# Reworking an antibody against CutA: variant by variant

The target is CutA, the divalent-cation tolerance protein, from a Planctomycetota bacterium.

Target sequence: MEKVMLCISTSPPDLAGQLARQLVEEALAACVNVLPGARSVYRWKGEIEEEAESLLLLKTAENRVDALESRLRQLHPHDCPEFIVLTVDGGSEEYLTWVLENSRSREEPRG

Starting binder, an antibody Fv, with each chain numbered sequentially from its own first residue: VH: EVQLQQSGAELVKPGASVKLSCTASGFTIKKDVIHWVKQRPEQGLEWIGRIIPVFNYAKYDPKFQGKATITADTSSNTAYLQLSSLTSEDTAVYYCARRSKFLYWGQGTTLTVSS VL: DIVLTQSQKFMSTSVGDRVSVTCKASQNIWSSLAWYQQKPGQSPKALIYSASTRASGVPDRFTGSGSGTDFTLTISNVQSEDLAEYFCQQYENETTTFGGGTKLEIK

Co-folded model of the target and the binder:
């Protein structure tokens, strides 16, 4: 019944690797894929802006999504960083179990 | 507005160490990235490294490992470049810059290592 | 290590001409390339970022093009104040490198 979520965010290229490392170290995500070469195009204060960024794919348990988003806000240079959540409807049972095991809160010890 | 103000020119002896500063205004360095760049006369621009202050994490070009130490003090909104065991090869202008693309450069600090 | 090569170290032109400065990356950097102008005695100034986006205040006679490994800075209608050295920079990941520079002389 526990669900795995795929979260999507972006980061400046010089920050992305360390941001990903930190979120995994804190068990807020089991895995973060850092994909370079994104060209972000958006409207900002009436102008079309374009930025080179890295795309972040974050895999975590459903019950960790709120904590993940909160922590991302604390660490990300933007006031409102991109954060989109998708439900994982299926996949490798072994992989999905691994994601759930590696995104557990540190405040929930075995015992 | 964003500005990076660097410390003044330095004249130092070979073998000494020096610590250069870069103070930001118009933004907070804590959640940002500060880069350092070296330029010698008739030489191109050489990236030294950068710091991500919120992580207290610096990464360096291999050529500057052991030579350079980059730190930050978020309470003073200032990044630092320390250079050790100075030689004449360290005589250069040193710049700080904000983020991956360098829209904002400091004014540069001239370091002279006199033989 | 991503190496950026600016094959022309020096270029000479006249006011009103059109010139192109090239930069070749040793591997795919998508559009993570910037161009800088440095006049004697000054800090570098950003001209172009994301391969083709002009920085604020840069005249429209400066254009950037390319993606992947091959990039060009084009200066149309060259002006006397364009006497400078031009550098490319890649910022594809957590590290960055610069091209060796191209000095533009105006007759």
């Amino acid at each position: 019944m526990e669900k795995v979520m795929l979260c999507i965010s972006t980061s400046p290229p010089d920050l992305a690797g360390q941001l990903a490392r930190q979120l995994v170290e804190e068990a807020l995500a089991a895995c973060v894929n850092v994909l370079p070469g994104a060209r972000s195009v958006y409207r900002w204060k009436g102008e079309i802006e374009e930025e080179a960024e890295s795309l972040l794919l974050l895999k975590t348990a459903e019950n960790r999504v709120d904590a993940l988003e909160s922590r991302l806000r604390q660490l990300h240079p933007h006031d409102c960083p991109e954060f989109i959540v998708l439900t994982v409807d299926g996949g490798s049972e072994e992989y999905l179990t691994w994601v759930l095991e590696n995104s557990r809160s540190r405040e929930e010890p075995r015992g | 507005e964003v500005q990076l103000q660097q410390s003044g020119a330095e004249l130092v002896k070979p073998g000494a160490s020096v610590k250069l500063s870069c103070t930001a205004s118009g933004f907070t360095i804590k959640k940002d990235v500060i880069h350092w760049v070296k330029q010698r006369p008739e030489q191109g621009l050489e990236w030294i490294g950068r710091i991500i202050p919120v992580f207290n994490y610096a990464k360096y070009d291999p050529k500057f490992q052991g030579k350079a130490t980059i730190t930050a003090d978020t309470s003073s909104n200032t990044a630092y470049l320390q250079l050790s065991s100075l030689t004449s090869e360290d005589t250069a202008v040193y710049y700080c810059a904000r983020r991956s693309k360098f829209l904002y450069w400091g004014q540069g600090t001239t370091l002279t290592v006199s033989s | 290590d991503i190496v950026l090569t600016q094959s022309q170290k020096f270029m000479s032109t006249s006011v009103g001409d059109r010139v192109s400065v090239t930069c070749k990356a040793s591997q795919n950097i998508w559009s993570s390339l910037a161009w800088y102008q440095q006049k004697p005695g000054q800090s570098p100034k950003a001209l172009i970022y994301s391969a083709s986006t002009r920085a604020s205040g840069v005249p429209d006679r400066f254009t950037g093009s390319g993606s992947g490994t091959d990039f060009t800075l084009t200066i149309s209608n060259v002006q006397s104040e364009d006497l400078a050295e031009y550098f490319c920079q890649q910022y594809e990941n957590e590290t960055t490198t610069f091209g060796g520079g191209t000095k533009l002389e105006i007759k």

Structures and outcomes alike are computed, not measured: every verdict below is an in silico prediction of binding, taken from how a model scores the interface.

## 1. VH position 100

Would you expect swapping VH serine 100 to glycine to help this binder engage the target? The reference is the starting binder. Its Ser100, in CDR-H3, sits against the target's Asp14, hydrogen-bonding to it through both backbone and side chain.

Prediction: Yes, it should help. Gly100 keeps only a glancing contact with Asp14, and VH His35 and Val33 let go of that residue too. In exchange, VH Arg50 adds a salt bridge to Asp14, and VH Arg99 hydrogen-bonds to the backbone of Pro77. A likely reason is that a charge pair with the aspartate is worth more than the serine's hydrogen bonds. The glycine is carried forward into the reference.

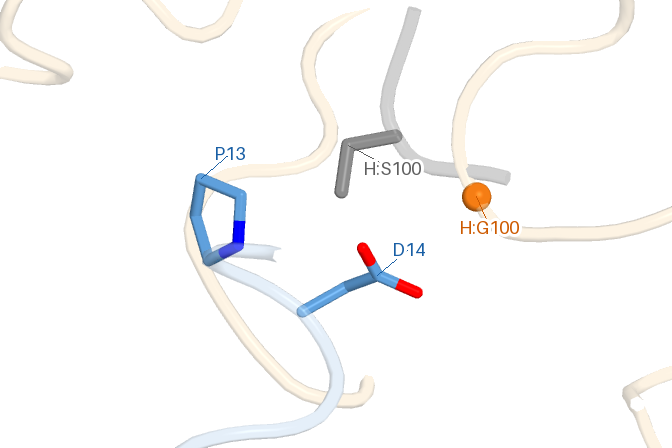
Close-up of VH serine 100 to glycine, with the old side chain in gray, the new residue in orange, and the target's Pro13 and Asp14 in blue. These views use one predicted model apiece and draw its polar contacts as dashes; a bond that most other predictions lack is treated as absent in the text.

## 2. VH position 57 with VL positions 30 and 93

If you tried VH tyrosine 57 to serine, VL tryptophan 30 to leucine and VL asparagine 93 to tyrosine together in the binder, what outcome for binding would you anticipate? In the reference, Tyr57 (CDR-H2) just grazes the target's Gln18, Trp30 (CDR-L1) lies over Pro36 and Gly37, and Asn93 (CDR-L3) makes light contact with Pro13 and Asp14.

Prediction: A decline. Ser57 now rests on Gln18, Leu30 keeps Gly37 but loses Pro36, and Tyr93 does no more than the asparagine did. Elsewhere, VH Arg50 loses both its salt bridge and its hydrogen bond to Asp14. The lost charge pair may account for much of the drop, but three swaps came together and none can be singled out. The reference is unchanged.

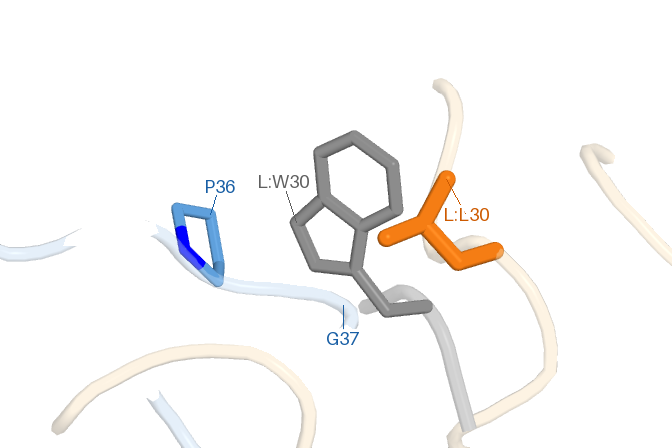
Close-up of VL tryptophan 30 to leucine, with the target's Pro36 and Gly37.

## 3. VL position 30

Does VL tryptophan 30 to leucine, as a single swap, make this binder stickier to the target? Trp30 covers Pro36 and Gly37, in a loop of the target.

Prediction: No, much less sticky. The model finds no binding pose it trusts for this variant, so there are no new contacts to read and the size of the fall goes unexplained. One plausible contribution is that leucine is smaller than tryptophan and lacks its broad aromatic face. The tryptophan stays in the reference.

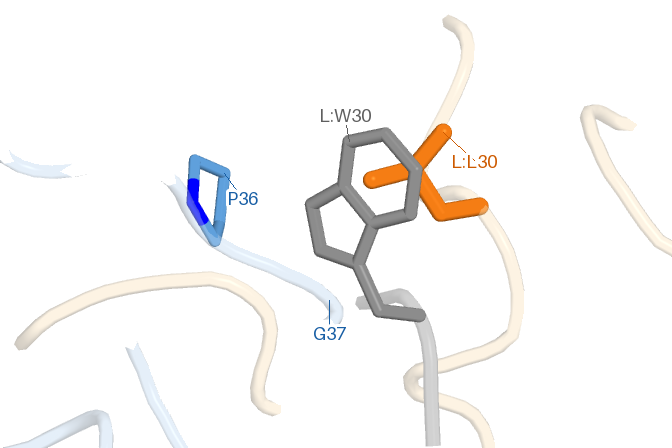
Close-up of VL tryptophan 30 to leucine as a single swap, with the target's Pro36 and Gly37.

## 4. VH position 100 with VL positions 93 and 95

I'd welcome your opinion on whether VH glycine 100 to threonine, VL asparagine 93 to threonine and VL threonine 95 to valine, made together, push the predicted affinity of the binder up or down. Gly100 and Asn93 both lie lightly against Asp14, and Asn93 also reaches Pro13. Thr95, in CDR-L3, has no lasting contact with the target.

Prediction: Down, and by a wide margin. Again the model settles on no dependable pose, so the contacts cannot say why. Threonine puts a branched side chain where glycine had none, and crowding near Asp14 is one possibility, but the three swaps are not separated here. The reference keeps all three of its residues.

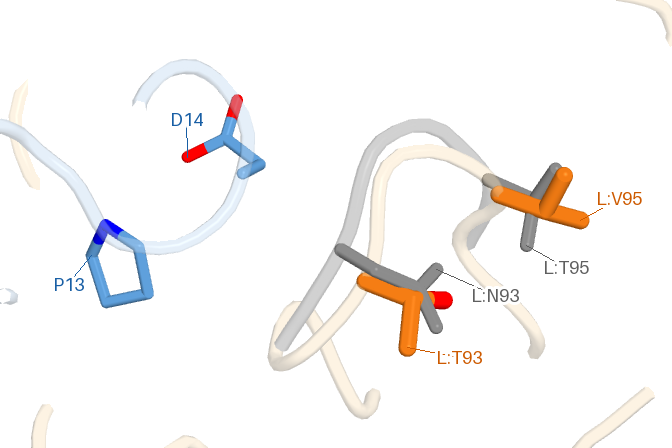
Close-up of VL asparagine 93 to threonine and threonine 95 to valine, the variant laid onto the earlier design's pose, with the target's Pro13 and Asp14.

## 5. VH position 99

Would you expect VH arginine 99 to glutamine to help this binder engage the target? Arg99, in CDR-H3, hydrogen-bonds to the backbone of the target's Pro77.

Prediction: Yes, it should help. Gln99 gives up that bond and only brushes Asp14. The gains are at its neighbors: VH Phe55 now packs against Leu15, VH Tyr57 against Gln18, and VL Tyr49 hydrogen-bonds to Glu49. Glutamine is shorter than arginine and uncharged, which may let the surrounding residues settle closer, though the contacts only suggest this. The glutamine joins the reference.

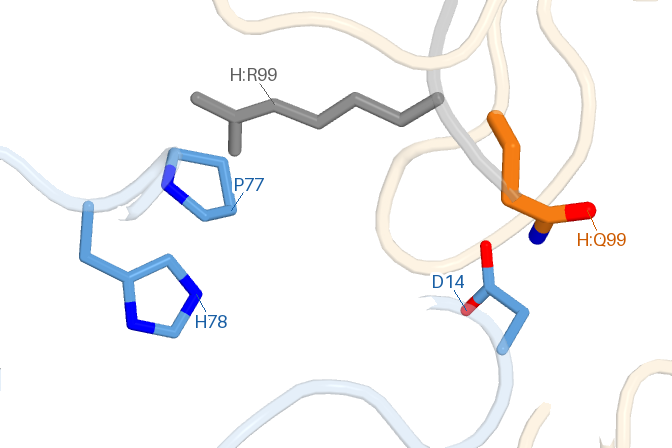
Close-up of VH arginine 99 to glutamine, with the target's Asp14, Pro77 and His78.

## 6. VL position 32

If you tried VL serine 32 to valine in the binder, what outcome for binding would you anticipate? Ser32, in CDR-L1, rests against the target's Pro13.

Prediction: Essentially no change. Val32 rests on Pro13 just as the serine did. Around it, VL Thr53 gains a hydrogen bond to Arg39, while VL Tyr49 loses its bond to Glu49 and VL Tyr91 its packing on Pro13. Both side chains are small, which probably explains why the proline accepts either. The reference keeps serine.

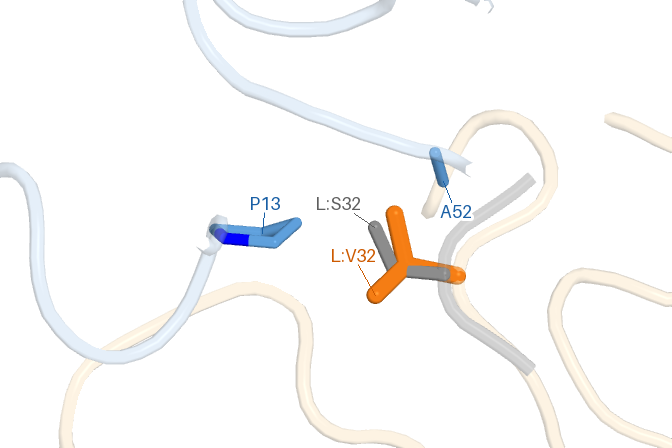
Close-up of VL serine 32 to valine, with the target's Pro13 and Ala52.

## 7. VL position 95

Does VL threonine 95 to valine make this binder stickier to the target? Thr95 has no lasting contact with the target in the reference.

Prediction: No, about equally sticky. Val95 doesn't touch the target steadily either, and the one new contact is a hydrogen bond from VH Arg50 to Gln18. Valine is close to threonine in size, and a residue away from the interface probably has little to offer it. This also makes the swap an unlikely cause of the large fall when it was combined with changes at VH 100 and VL 93. Threonine remains.

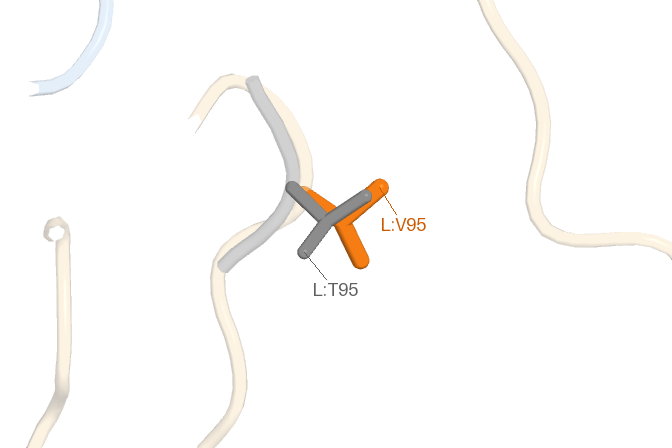
Close-up of VL threonine 95 to valine, where no target residue is close enough to be drawn.

## 8. VH position 101

I'd welcome your opinion on whether VH lysine 101 to threonine pushes the predicted affinity of the binder up or down. Lys101, in CDR-H3, forms salt bridges with the target's Glu49 and Glu51, on a strand.

Prediction: Down. Thr101 has only a faint contact with Glu51. VH Ile52 picks up Leu15 as VH Phe55 loses it, and VL Thr53 gains a hydrogen bond to Arg39, but neither restores the missing charge. Threonine is neutral and short, so the two glutamates most likely lose their partner. Lysine stays.

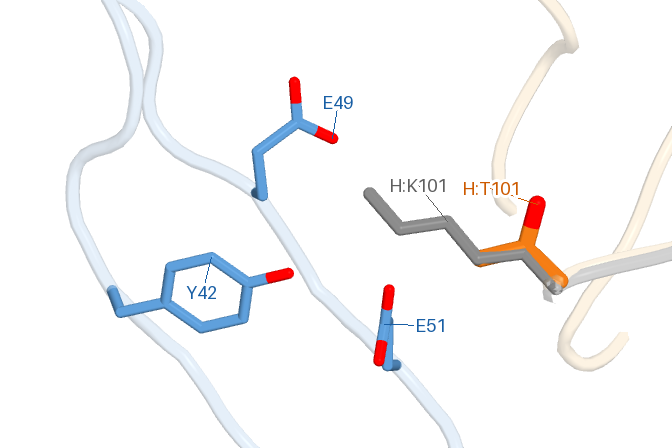
Close-up of VH lysine 101 to threonine, with the target's Tyr42, Glu49 and Glu51.

## 9. VH position 54

Would you expect VH valine 54 to isoleucine to help this binder engage the target? Val54, in CDR-H2, packs against the target's Leu75.

Prediction: Neither help nor harm; engagement seems unaffected. Ile54 makes the same contact with Leu75. Some contacts elsewhere disappear: VH Lys31 with Pro77, VL Tyr49 with Glu49, and a backbone-to-backbone hydrogen bond between VL Tyr91 and Asp14. Isoleucine is only slightly larger than valine and equally greasy, so a similar result is reasonable. The reference keeps valine.

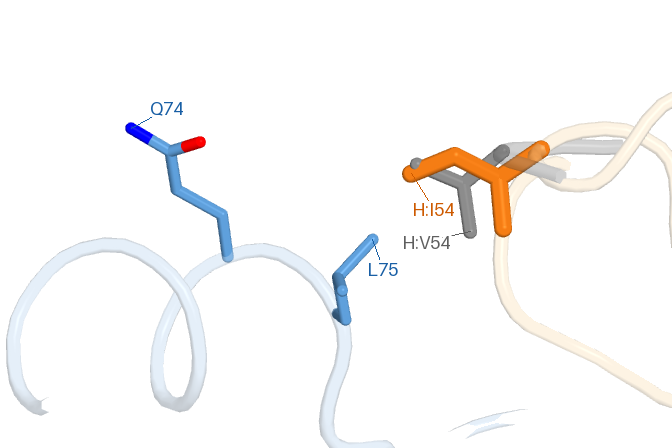
Close-up of VH valine 54 to isoleucine, with the target's Gln74 and Leu75.

## 10. VH position 50 with VL positions 49 and 52

If you tried VH arginine 50 to glutamate, VL tyrosine 49 to lysine and VL serine 52 to glutamine together, what outcome for binding would you anticipate? Arg50 (CDR-H2) holds Asp14 by a salt bridge and a hydrogen bond to its backbone. Tyr49, a framework residue, hydrogen-bonds to Glu49, and Ser52 (CDR-L2) lightly meets Arg39.

Prediction: A steep decline. Glu50 now sits close to Asp14, negative beside negative. Lys49 does find a salt bridge with Glu51, but Gln52 has no steady partner. The whole pose shifts, and VH Lys101 loses Glu51, VH Val54 loses Leu75 and VL Trp30 loses Pro36. Repulsion between the two acids is a likely contributor, though the swaps were not tested apart. The reference stands.

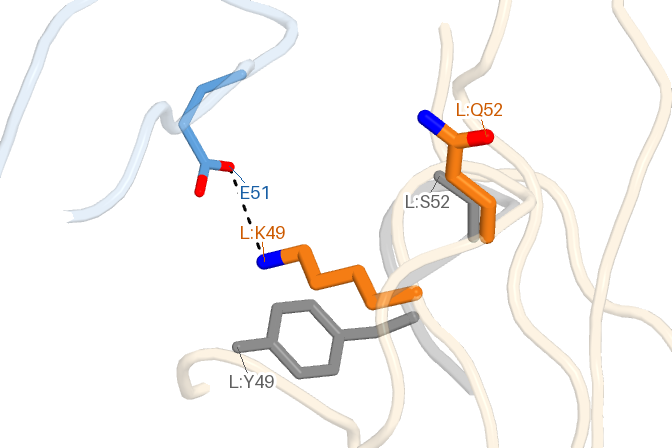
Close-up of VL tyrosine 49 to lysine and serine 52 to glutamine, the old binder laid onto the new pose, with the target's Glu51.

## 11. VH position 32

Does VH aspartate 32 to tyrosine make this binder stickier to the target? Asp32, in CDR-H1, only skims the target's Pro77.

Prediction: No, about equally sticky. Tyr32 does make more of its spot, packing on Pro77 and hydrogen-bonding to its backbone. VH Lys31 also reaches Leu75 and VH Ile52 reaches Leu15. Against that, VH Phe55 loses Leu15 and VH Tyr57 loses Gln18. Perhaps the local gains are simply offset by those losses. Aspartate remains in the reference.

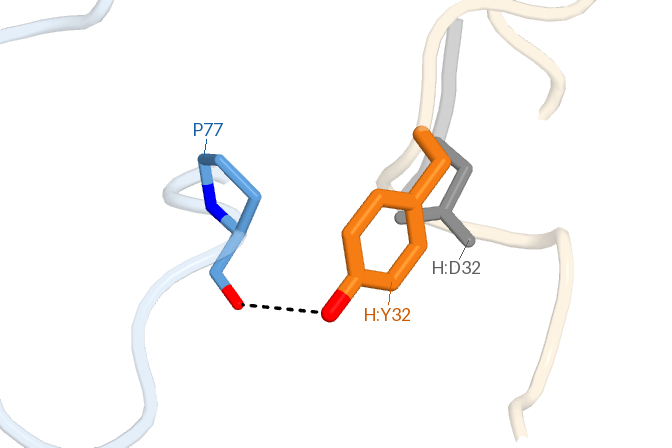
Close-up of VH aspartate 32 to tyrosine, with the target's Pro77.

## 12. VH position 33

I'd welcome your opinion on whether VH valine 33 to lysine pushes the predicted affinity of the binder up or down. Val33, in CDR-H1, is in slight contact with Asp14, the residue that VH Arg50 already holds.

Prediction: Down. Lys33 does form a salt bridge with Asp14 and packs on it. However, Arg50 loses its hydrogen bond to the Asp14 backbone, turning to Gln18, and VL Tyr49 loses Glu49. A second positive charge probably competes with the arginine for the same aspartate. Valine stays.

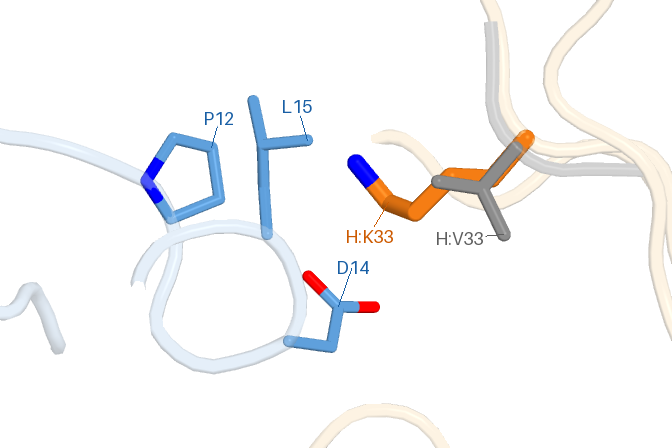
Close-up of VH valine 33 to lysine, with the target's Pro12, Asp14 and Leu15.

## 13. VH positions 52 and 55 with VL position 32

Would you expect VH isoleucine 52 to arginine, VH phenylalanine 55 to alanine and VL serine 32 to arginine, made together, to help this binder engage the target? Ile52 packs on Gln18. Phe55, also in CDR-H2, spreads over Leu15, Gln18, Leu19, Gln22 and Leu75. Ser32 rests on Pro13.

Prediction: No, it should hinder engagement severely. No trustworthy pose emerges, so there are no new contacts to weigh. Alanine is far smaller than phenylalanine and arginine is charged, so lost greasy contact with the leucines is a fair guess, but the blame cannot be divided among the three. The reference is untouched.

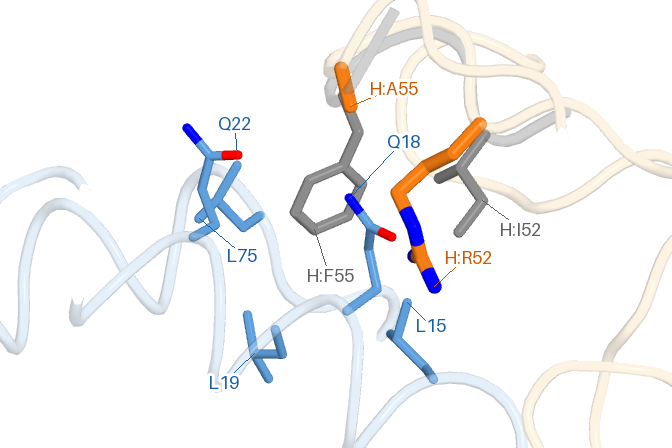
Close-up of VH phenylalanine 55 to alanine and isoleucine 52 to arginine, the variant laid onto the earlier design's pose, with the target's Leu15, Gln18, Leu19, Gln22 and Leu75.

## 14. VH position 31

If you tried VH lysine 31 to threonine in the binder, what outcome for binding would you anticipate? Lys31, in CDR-H1, hydrogen-bonds to the backbone of the target's Arg73 and His76 and lies along Gln74 and Pro77.

Prediction: A decline. Thr31 has none of those contacts and packs on Leu75 instead. A new hydrogen bond from VH Arg50 to Gln18 does not make up the difference. Threonine is probably too short to reach what the long lysine reaches. Lysine is kept.

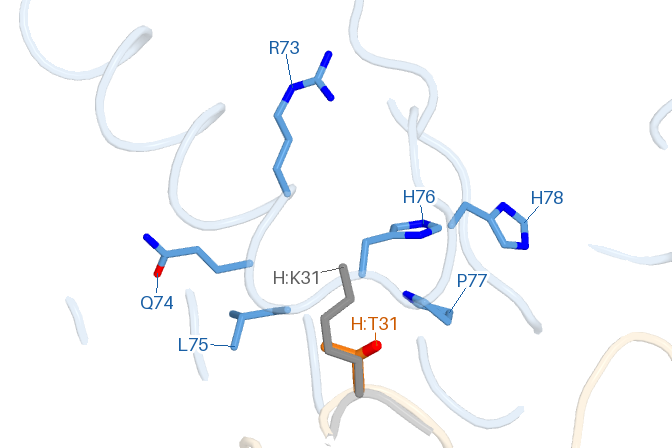
Close-up of VH lysine 31 to threonine, with the target's Arg73, Gln74, Leu75, His76, Pro77 and His78.

## 15. VL position 91

Does VL tyrosine 91 to asparagine make this binder stickier to the target? Tyr91, in CDR-L3, packs on Pro13 and shares a backbone-to-backbone hydrogen bond with Asp14.

Prediction: No, about equally sticky. Asn91 keeps the backbone bond and adds a side-chain hydrogen bond to Asp14, but its packing on Pro13 is gone, as is that of VL Ser32. VL Thr53 gains a bond to Arg39. A polar contact seems to have replaced an aromatic one at roughly even value. The reference keeps tyrosine.

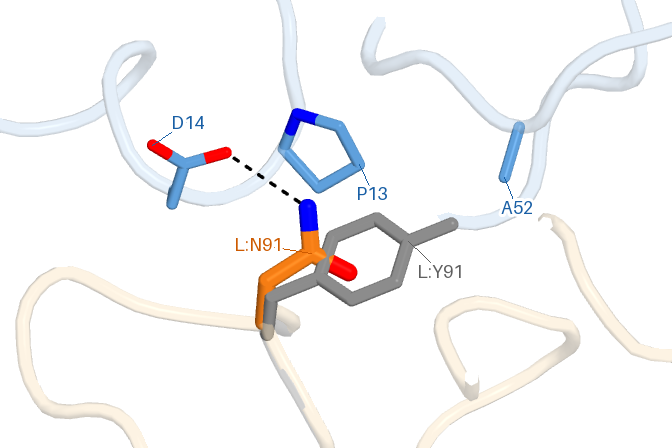
Close-up of VL tyrosine 91 to asparagine, with the target's Pro13, Asp14 and Ala52.

## 16. VH positions 52 and 55 with VL position 31

I'd welcome your opinion on whether VH isoleucine 52 to tryptophan, VH phenylalanine 55 to leucine and VL serine 31 to glycine, made together, push the predicted affinity of the binder up or down. Ile52 touches only Gln18, while Phe55 covers Leu15, Gln18, Leu19, Gln22 and Leu75. Ser31, in CDR-L1, is marginal, near Arg39 and Ala52.

Prediction: Up. Trp52 takes over Leu15, Gln18, Leu19 and Leu75, while Leu55 keeps Gln22 and Leu75. VH Val33 now packs on Leu15, and Gly31 still grazes Ala52. The large aromatic ring of tryptophan plausibly suits this leucine-lined helix, but the swaps were tried only as a set. All three enter the reference.

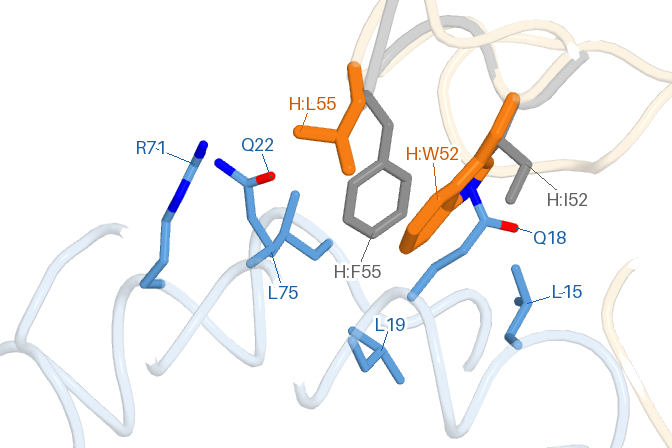
Close-up of VH phenylalanine 55 to leucine and isoleucine 52 to tryptophan, with the target's Leu15, Gln18, Leu19, Gln22, Arg71 and Leu75.

## 17. VL position 30 in the updated reference

Would you expect VL tryptophan 30 to leucine to help this binder engage the target, now that the reference has changed? Trp30 still covers Pro36 and Gly37.

Prediction: No, it should hinder engagement. Leu30 holds Pro36 but loses Gly37, and VH Lys101 loses its salt bridge with Glu51. New contacts with Asp14, a hydrogen bond from VH Gln99 and packing by VL Tyr91, don't compensate. The smaller side chain probably covers less of the loop. Tryptophan stays.

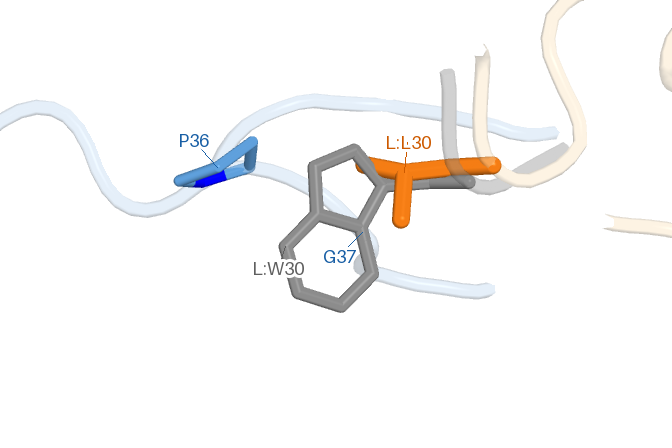
Close-up of VL tryptophan 30 to leucine in the updated reference, with the target's Pro36 and Gly37.

## The final design

The best design overall is the reference as it now stands: VH Gln99, Gly100, Trp52 and Leu55, with VL Gly31. It is predicted to bind far better than the starting binder, and the model is confident of its interface.

Final binder sequence: VH: EVQLQQSGAELVKPGASVKLSCTASGFTIKKDVIHWVKQRPEQGLEWIGRIWPVLNYAKYDPKFQGKATITADTSSNTAYLQLSSLTSEDTAVYYCARQGKFLYWGQGTTLTVSS VL: DIVLTQSQKFMSTSVGDRVSVTCKASQNIWGSLAWYQQKPGQSPKALIYSASTRASGVPDRFTGSGSGTDFTLTISNVQSEDLAEYFCQQYENETTTFGGGTKLEIK

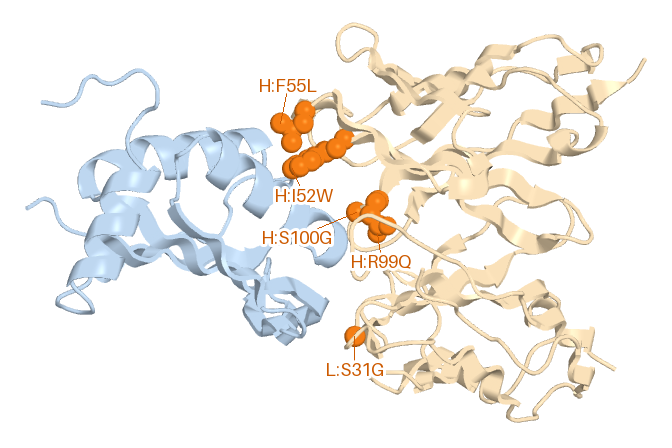
The whole final complex, with the target in pale blue, the binder in pale orange, and the side chains that differ from the start shown as orange spheres.

## What this target wants from a binder

The predictions favor matching charge to the target's acids. VH 101 needs a lysine for Glu49 and Glu51. Arginine at VH 50 pairs with Asp14, and glutamate there came with a steep predicted loss, though alongside other swaps. One positive charge near Asp14 appears to be enough, since a lysine added at VH 33 is predicted to hurt.

They also favor reach and bulk in particular places. VH 31 wants a long lysine to bond with the backbone at Arg73 and His76. VL 30 wants tryptophan over Pro36 and Gly37: leucine was worse in every variant that carried it. On the helix and Leu75, VH 52 and 55 appear to want greasy side chains, with tryptophan at 52 and leucine at 55 the best pair seen, though never tested separately.

In CDR-H3, glycine at VH 100 and glutamine at VH 99 are each favored as single swaps. Threonine at 100 appeared only in a failed combination, so avoiding bulk there is a cautious suggestion.

Some positions look tolerant of the single swaps tried: VH 32 and 54, and VL 32, 91 and 95. They are reasonable places to vary for other reasons, but poor places to expect a large predicted gain.